# Swaps at a nanobody interface with a GntR C-terminal domain-containing protein

The target is a GntR C-terminal domain-containing protein from an unclassified Pseudomonas.

Target sequence: MAAPDLEQTRQILHARRLTEITLVRLACQQPRRQLQPLRELIAQEREAIARDQRGPAIRLSGEFHLQLAEIAGNGPLAQFLGSLVPLTSLAIAQFEGQARNYCSWQEHSKIIDALQEADAEKAETLMNQHLAHLEQRLLGGL

Starting nanobody, numbered sequentially along the chain, as is the target: QVQLQESGGGLVQPGGSLRLSCAASGTTVSENFMGWYRQAPGKERELVASIESNGKIDYAESVEGRFTISRDNVKNTLYLQMNSLKPEDTAMYYCRDIDLDSWGQGTQVTVSS

This is the structural model for those sequences.
């Protein structure tokens, strides 16, 4: 799979933003939402960062979004997101230097807290900010 | 603004002990994922020991049983107790707030007879 160019990356991030705002709202509506797998993914990402394992850290960061999509319970949206997240992971690996996205997992943790509270408005705001920060890091330096 | 200041390094004979300290400001060591790293000349920096906010500790295999990471939440300080030191432990040692990716300036540990 080839990494997207900058214009493709912009379009993919816009599609992710629209999709993932919807997915976090749906996830808040799931009464049996299992958040522990998300916390485990964050823990694994933090360990990878601690050991300077950049590839695994990027993959685990992407897996957070895919697992969240599974919690949301809409199969077609989860499948659509599954086509996008790997492309942005490739873009991160190719374009983002050593600026290192350590605040990404902190932002993921805050999203989990909003899901725990079933606070859909907060979860949407946090997800939107998270993806906007990613867009700025990948595209704003140009 | 996060500041991490290491101290306690020096020259020691094989088998000796040292305690490294990392005084922190602008962050709370008990709330963040903290670690000690080392870098020997010509080698990549490696994780030596880490402690999570919940108290979970991890050590590199090469130091397990000899080194102990700890923290003093009142003094906001991270420690590395280094016992049974070997020449291969010679390195610059760094304190890191892993959550914020903030590093100290390092303290030199030299193990030589």
């Amino acid at each position: 799979m080839a990494a997207p160019d900058l214009e493709q990356t912009r379009q993919i991030l816009h599609a992710r933003r629209l999709t993932e705002i919807t997915l976090v709202r749906l996830a808040c509506q799931q009464p049996r939402r299992q958040l522990q797998p998300l916390r485990e993914l964050i823990a694994q990402e933090r360990e990878a960062i601690a050991r300077d394992q950049r590839g695994p850290a990027i993959r685990l960061s992407g897996e957070f979004h895919l697992q969240l999509a599974e919690i949301a319970g809409n199969g077609p949206l989860a499948q659509f997101l599954g086509s996008l997240v790997p492309l942005t992971s490739l873009a991160i690996a190719q374009f983002e230097g050593q600026a290192r996205n350590y605040c990404s997992w902190q932002e993921h943790s805050k999203i989990i807290d909003a899901l725990q509270e079933a606070d859909a408005e907060k979860a949407e705001t946090l997800m939107n900010q998270h993806l906007a920060h990613l867009e700025q890091r990948l595209l704003g330096g140009l | 603004q996060v500041q991490l200041q290491e101290s306690g390094g020096g020259l020691v004979q094989p088998g000796g002990s040292l305690r490294l300290s990392c005084a922190a400001s602008g962050t709370t060591v008990s709330e963040n994922f903290m670690g000690w790293y080392r870098q020997a000349p010509g080698k990549e920096r490696e994780l030596v020991a880490s402690i999570e906010s919940n108290g979970k500790i991890d050590y590199a295999e090469s130091v397990e049983g000899r080194f102990t990471i700890s923290r003093d939440n009142v003094k906001n300080t991270l420690y590395l107790q280094m016992n049974s030191l070997k020449p291969e432990d010679t390195a610059m040692y760094y304190c890191r707030d892993i959550d914020l990716d903030s590093w100290g300036q390092g303290t030199q540990v030299t193990v030589s007879s």

Every structure and every ranking here is computed; none of it has been measured at the bench.

## CDR1: position 33

Trial 1 makes one swap, F33->L, in CDR1. The result ranks worse than the parent, here the starting design, which therefore stays. In the parent, F33 lies against R46 and A50 on a target helix. With L33 the model settles on no reliable placement, so its contacts cannot be read. Leucine is nonpolar too, and the contacts leave the drop unexplained.

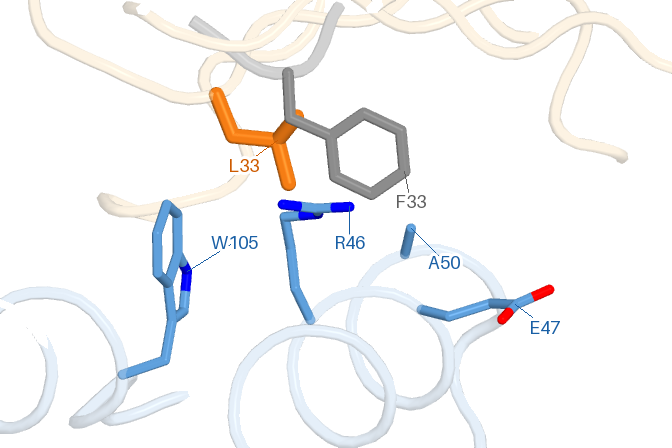
Close-up of F33->L, old side chain gray and new one orange, with the target's R46, E47, A50 and W105 in blue. The close-ups each come from a single predicted structure, whose polar contacts are dashed; some don't hold up in repeat predictions, and the text doesn't count them.

## CDR2 and the end of CDR3: positions 52, 56 and 101

Trial 2 pairs E52->Q in CDR2 with D101->N in CDR3. The pair ranks better and becomes the parent. E52 sits at the edge of the interface, lightly touching the target's R46; Q52 lightly touches both R46 and E47. N101 has slight contact with the target's Q98 and A99, where D101 had slight contact with R100 and Y102. Elsewhere, the binder's R96 gains a salt bridge with the target's D52. One plausible reason for the gain is that neutral Q52 can sit beside acidic E47 without repulsion, but the two swaps are not separated.

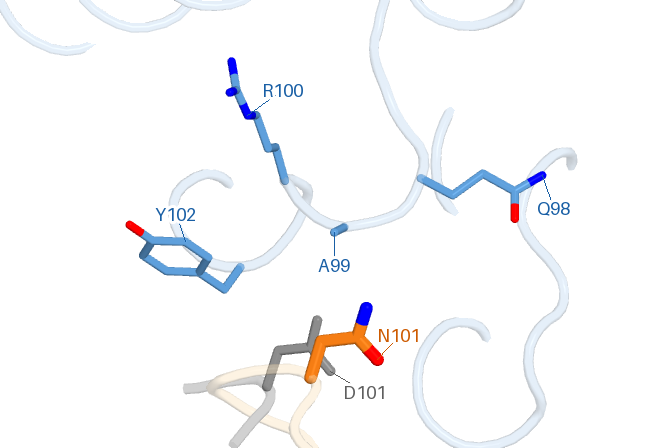
Close-up of D101->N beside the target's Q98, A99, R100 and Y102.

Trial 3 combines K56->Y in CDR2 with N101->M in CDR3. It is a far poorer predicted binder, and the parent stays. K56 makes slight contact with the target's E47, and N101 with Q98 and A99; neither replacement is placed reliably. Tyrosine lacks the positive charge that suits acidic E47, which may contribute, though the share of each swap is unknown.

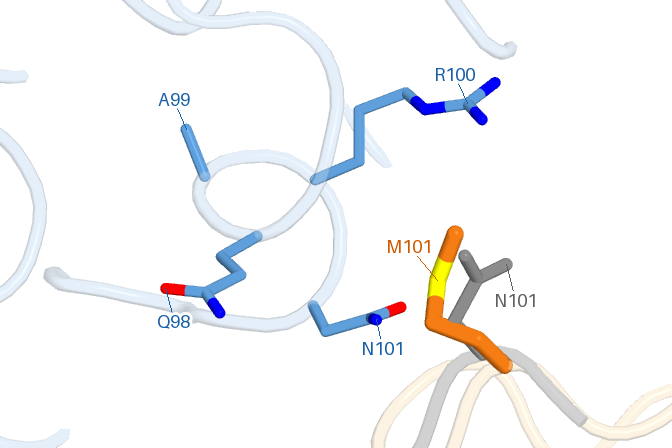
Close-up of N101->M beside the target's Q98, A99, R100 and N101.

## The centre of CDR3: positions 96, 98 and 99

Trial 4 swaps two CDR3 neighbours, I98->T and D99->N. The modelled interface deteriorates badly, and the parent is kept. There, I98 rests against the target's I49 and A50, while D99 forms a salt bridge with R46 and lies against W105. The model gives no dependable position for T98 or N99. Neutral asparagine cannot form that salt bridge, a likely part of the loss, but the pair does not show which swap matters more.

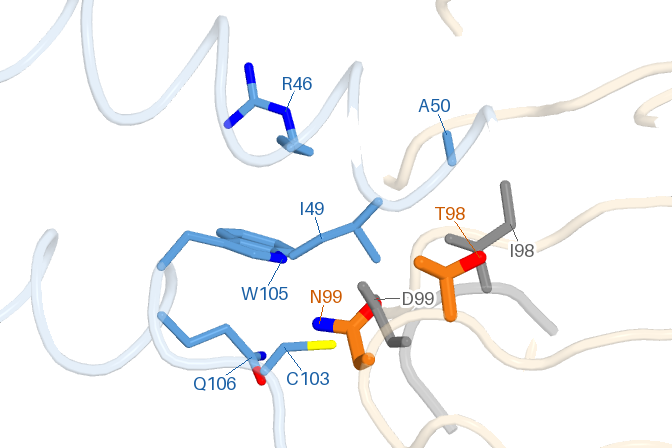
Close-up of I98->T and D99->N beside the target's R46, I49, A50, C103, W105 and Q106.

Trial 5 tests position 99 alone, with D99->M. This ranks far worse, and the parent does not change. The aspartate's salt bridge with the target's R46 and its contact with W105 give way to a methionine the model cannot place with confidence. Methionine might still suit a nonpolar surface, but it has no charge to offer R46, which probably counts against it.

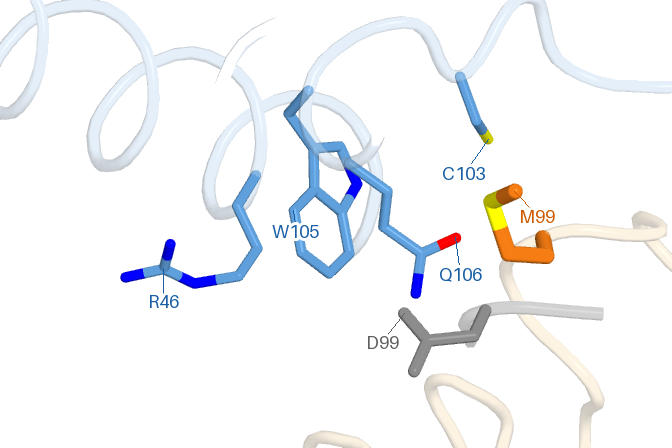
Close-up of D99->M beside the target's R46, C103, W105 and Q106.

Trial 6 joins R96->K with I98->S, both in CDR3. It is predicted to bind far worse, so the parent holds. R96 hydrogen-bonds through its side chain to the backbone of the target's I49 and forms a salt bridge with D52; I98 covers I49 and A50. Neither new residue has a trustworthy placement. Lysine keeps the positive charge, whereas serine replaces a nonpolar side chain with a small polar one, so S98 may be the weaker fit. The trial cannot confirm that.

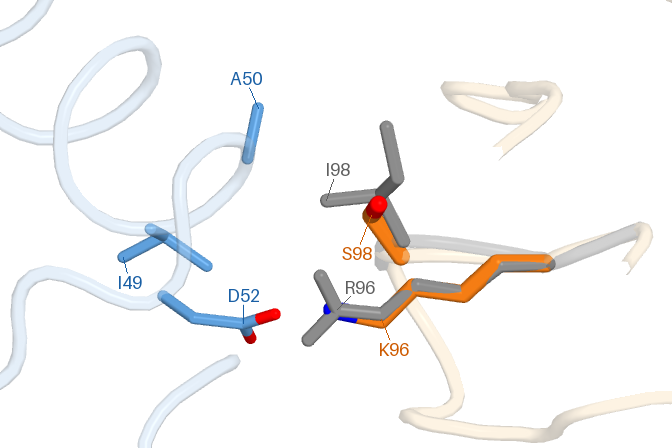
Close-up of R96->K and I98->S, the variant laid onto the earlier design's pose, beside the target's I49, A50 and D52.

## CDR1 with CDR2: positions 33 and 59

Trial 7 brings F33->L together with Y59->K in CDR2. The pair ranks better and becomes the parent. The whole pose shifts. L33 keeps its contact with the target's R46 but gives up A50. Y59 had no steady contact with the target; K59 makes a hydrogen bond to R51 through its own backbone, so the lysine side chain is not what makes that bond.

The shift also lets the side chain of Q52 hydrogen-bond to the backbone of the target's A43 and rest against that residue, and it brings D58 against E47. In exchange, Y37 loses its packing against A50, and R96 loses its bonds to I49 and D52. The new CDR2 contacts may outweigh these losses. F33->L ranks worse by itself in trial 1, but that was in a different parent, so Y59->K cannot be given sole credit.

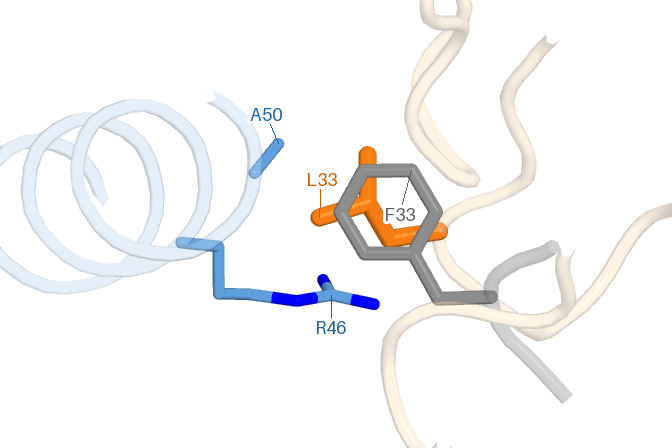
Close-up of F33->L beside the target's R46 and A50.

## CDR3 again, with CDR1: positions 31, 33, 96, 98 and 99

Trial 8 makes the single swap I98->V. It is a better predicted binder and becomes the parent. I98 touches the target's A50 in this pose; V98 reaches both I49 and A50. Valine is smaller but equally nonpolar, which seems to suit these two nonpolar residues.

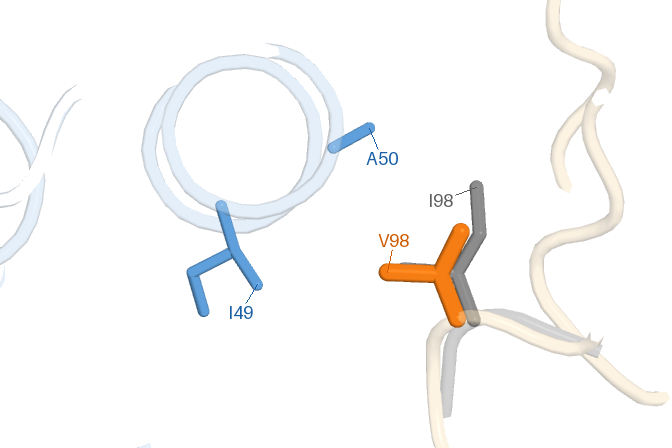
Close-up of I98->V beside the target's I49 and A50.

Trial 9 pairs E31->S in CDR1 with D99->K in CDR3. The outcome is far worse than the parent, which remains. E31 only grazes the target's R46, while D99 holds R46 by a salt bridge and lies against W105. Neither S31 nor K99 is modelled reliably. Lysine puts a positive charge where the parent has a negative one facing R46, so repulsion is a reasonable suspicion.

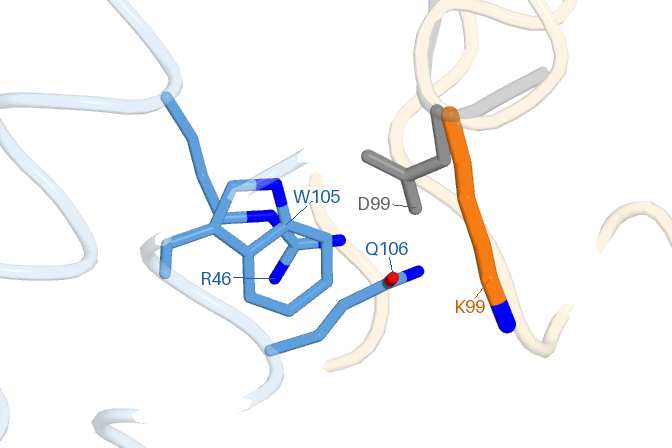
Close-up of D99->K, the variant laid onto the earlier design's pose, beside the target's R46, W105 and Q106.

Trial 10 changes only R96->L. The predicted interface becomes far poorer, leaving the parent in place. In this parent R96 again forms a salt bridge with the target's D52. L96 has no reliable position, and as an uncharged residue it cannot replace that bridge, which probably explains at least some of the fall.

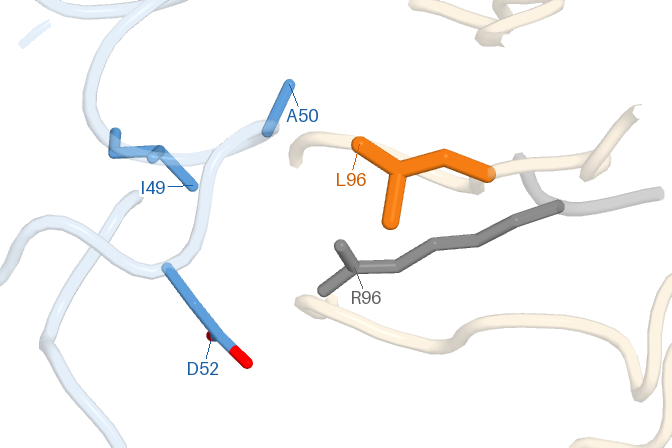
Close-up of R96->L beside the target's I49, A50 and D52.

Trial 11 introduces tyrosine twice, as E31->Y and D99->Y. This too ranks far worse, and the parent carries on. The slight contact of E31 with the target's R46, and the stronger contacts of D99 with R46 and W105, have no readable counterpart in the variant. An aromatic ring could in principle suit W105, but Y99 lacks the acid's charge for R46, a likely handicap.

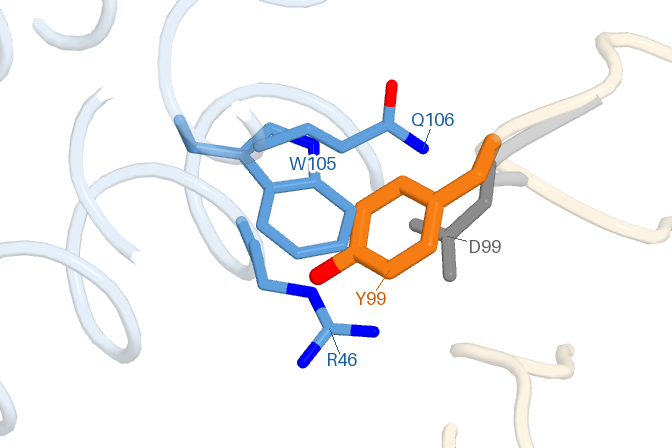
Close-up of D99->Y, the variant laid onto the earlier design's pose, beside the target's R46, W105 and Q106.

Trial 12 swaps L33->Q in CDR1 and D99->S in CDR3. It is predicted to bind far worse, and the parent is retained. L33 had rested against the target's R46, and D99 had bridged to R46 and touched W105; the model commits to no position for Q33 or S99. Serine is small and uncharged, so it cannot restore the salt bridge. What Q33 contributes stays unknown.

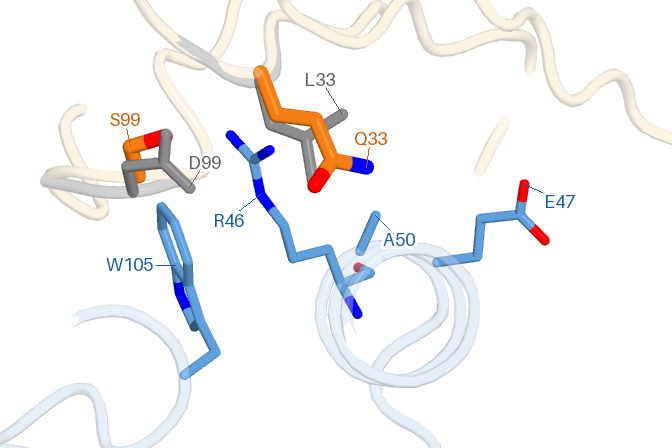
Close-up of L33->Q and D99->S, the variant laid onto the earlier design's pose, beside the target's R46, E47, A50 and W105.

## CDR2: position 56

Trial 13 makes the swap K56->R. The modelled interface improves, and this design becomes the parent. K56 already forms salt bridges with the target's E40 and E47 and lies along E47. R56 keeps all of that and adds contact with A43, while Q52 now rests against R46. Both side chains carry the positive charge this acidic patch favors; the arginine's extra contact may account for its edge.

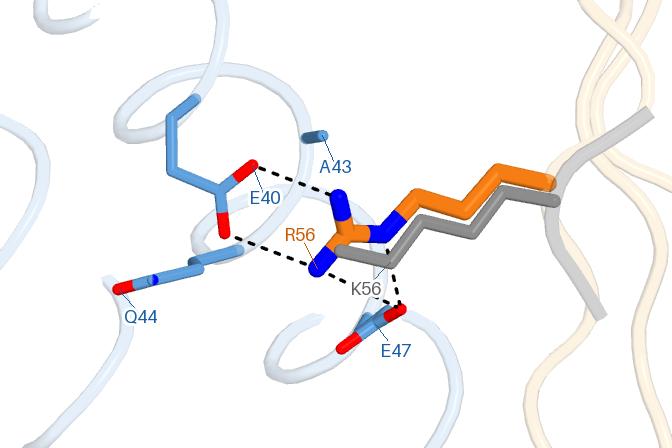
Close-up of K56->R beside the target's E40, A43, Q44 and E47.

## CDR2 with CDR3: positions 52 and 99

Trial 14 combines Q52->L with D99->E. It ranks far worse, so the parent stands. L52 still touches the target's A43 and R46 but loses the hydrogen bond to the backbone of A43, since its side chain is nonpolar. E99 keeps both the salt bridge with R46 and the contact with W105. One lost hydrogen bond seems too little for so large a drop, and the contacts do not explain the rest.

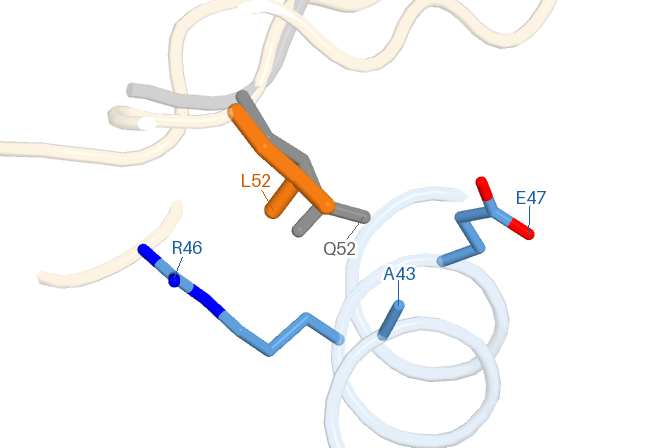
Close-up of Q52->L beside the target's A43, R46 and E47.

Trial 15 returns to D99->N, this time alone. The variant ranks worse, and the parent is unchanged. N99 stays against the target's W105 but loses the salt bridge with R46, as expected of a neutral side chain. Q52 gains a hydrogen bond to R46, while R56 no longer lies against E47. The missing charge pairing is the likeliest reason for the decline.

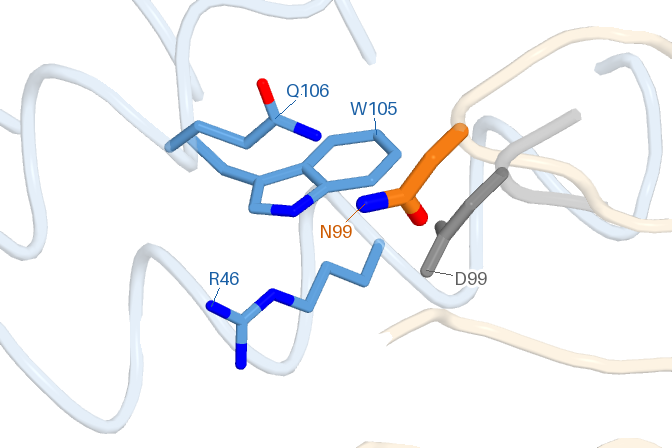
Close-up of D99->N beside the target's R46, W105 and Q106.

## The overall best design

The best design is the parent set in trial 13. It carries F33->L, E52->Q, K56->R, Y59->K, I98->V and D101->N, and ranks far better than the start. Confidence in its predicted interface is moderate.

Best design: QVQLQESGGGLVQPGGSLRLSCAASGTTVSENLMGWYRQAPGKERELVASIQSNGRIDKAESVEGRFTISRDNVKNTLYLQMNSLKPEDTAMYYCRDVDLNSWGQGTQVTVSS

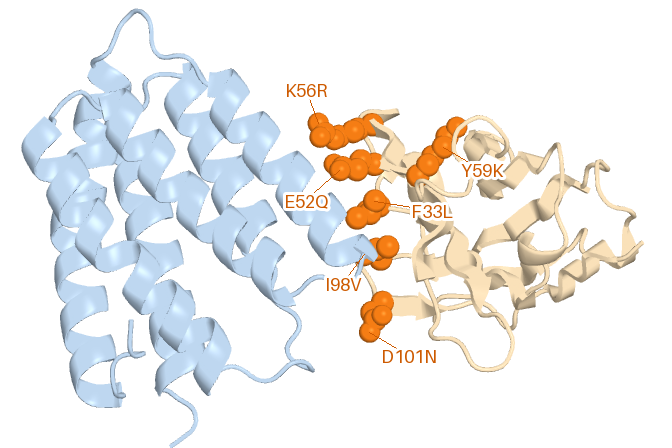
The whole final complex, target pale blue and binder pale orange, with the side chains that differ from the start as orange spheres.

## What this target wants from a binder

The predictions favor charge pairing around a small nonpolar contact. Position 99 wants an acid facing the target's R46 and W105: M and N each rank worse alone, and K, Y and S fail in pairs. Glutamate keeps the contacts but was tried only beside Q52->L, so it remains unsettled. Position 96 wants arginine near D52; leucine fails alone, while lysine was tested only with I98->S.

Position 98 favors a compact nonpolar side chain against I49 and A50, with valine ahead of isoleucine. Threonine and serine look doubtful, though both came with other swaps. Position 56 wants a long, positively charged side chain for E40 and E47, arginine above lysine.

Other lessons are looser. Q52 suits the final pose, bonding to the backbone of A43, but it arrived with D101->N. L33 serves beside K59 yet ranks worse alone in the starting design, so its value depends on context. Y37, L47 and D58 contact A50, R51 and, for D58, also E47; they were never varied, so keeping them is the cautious choice. Above all, the predictions advise against removing or reversing the charge at position 99, or removing it at position 96.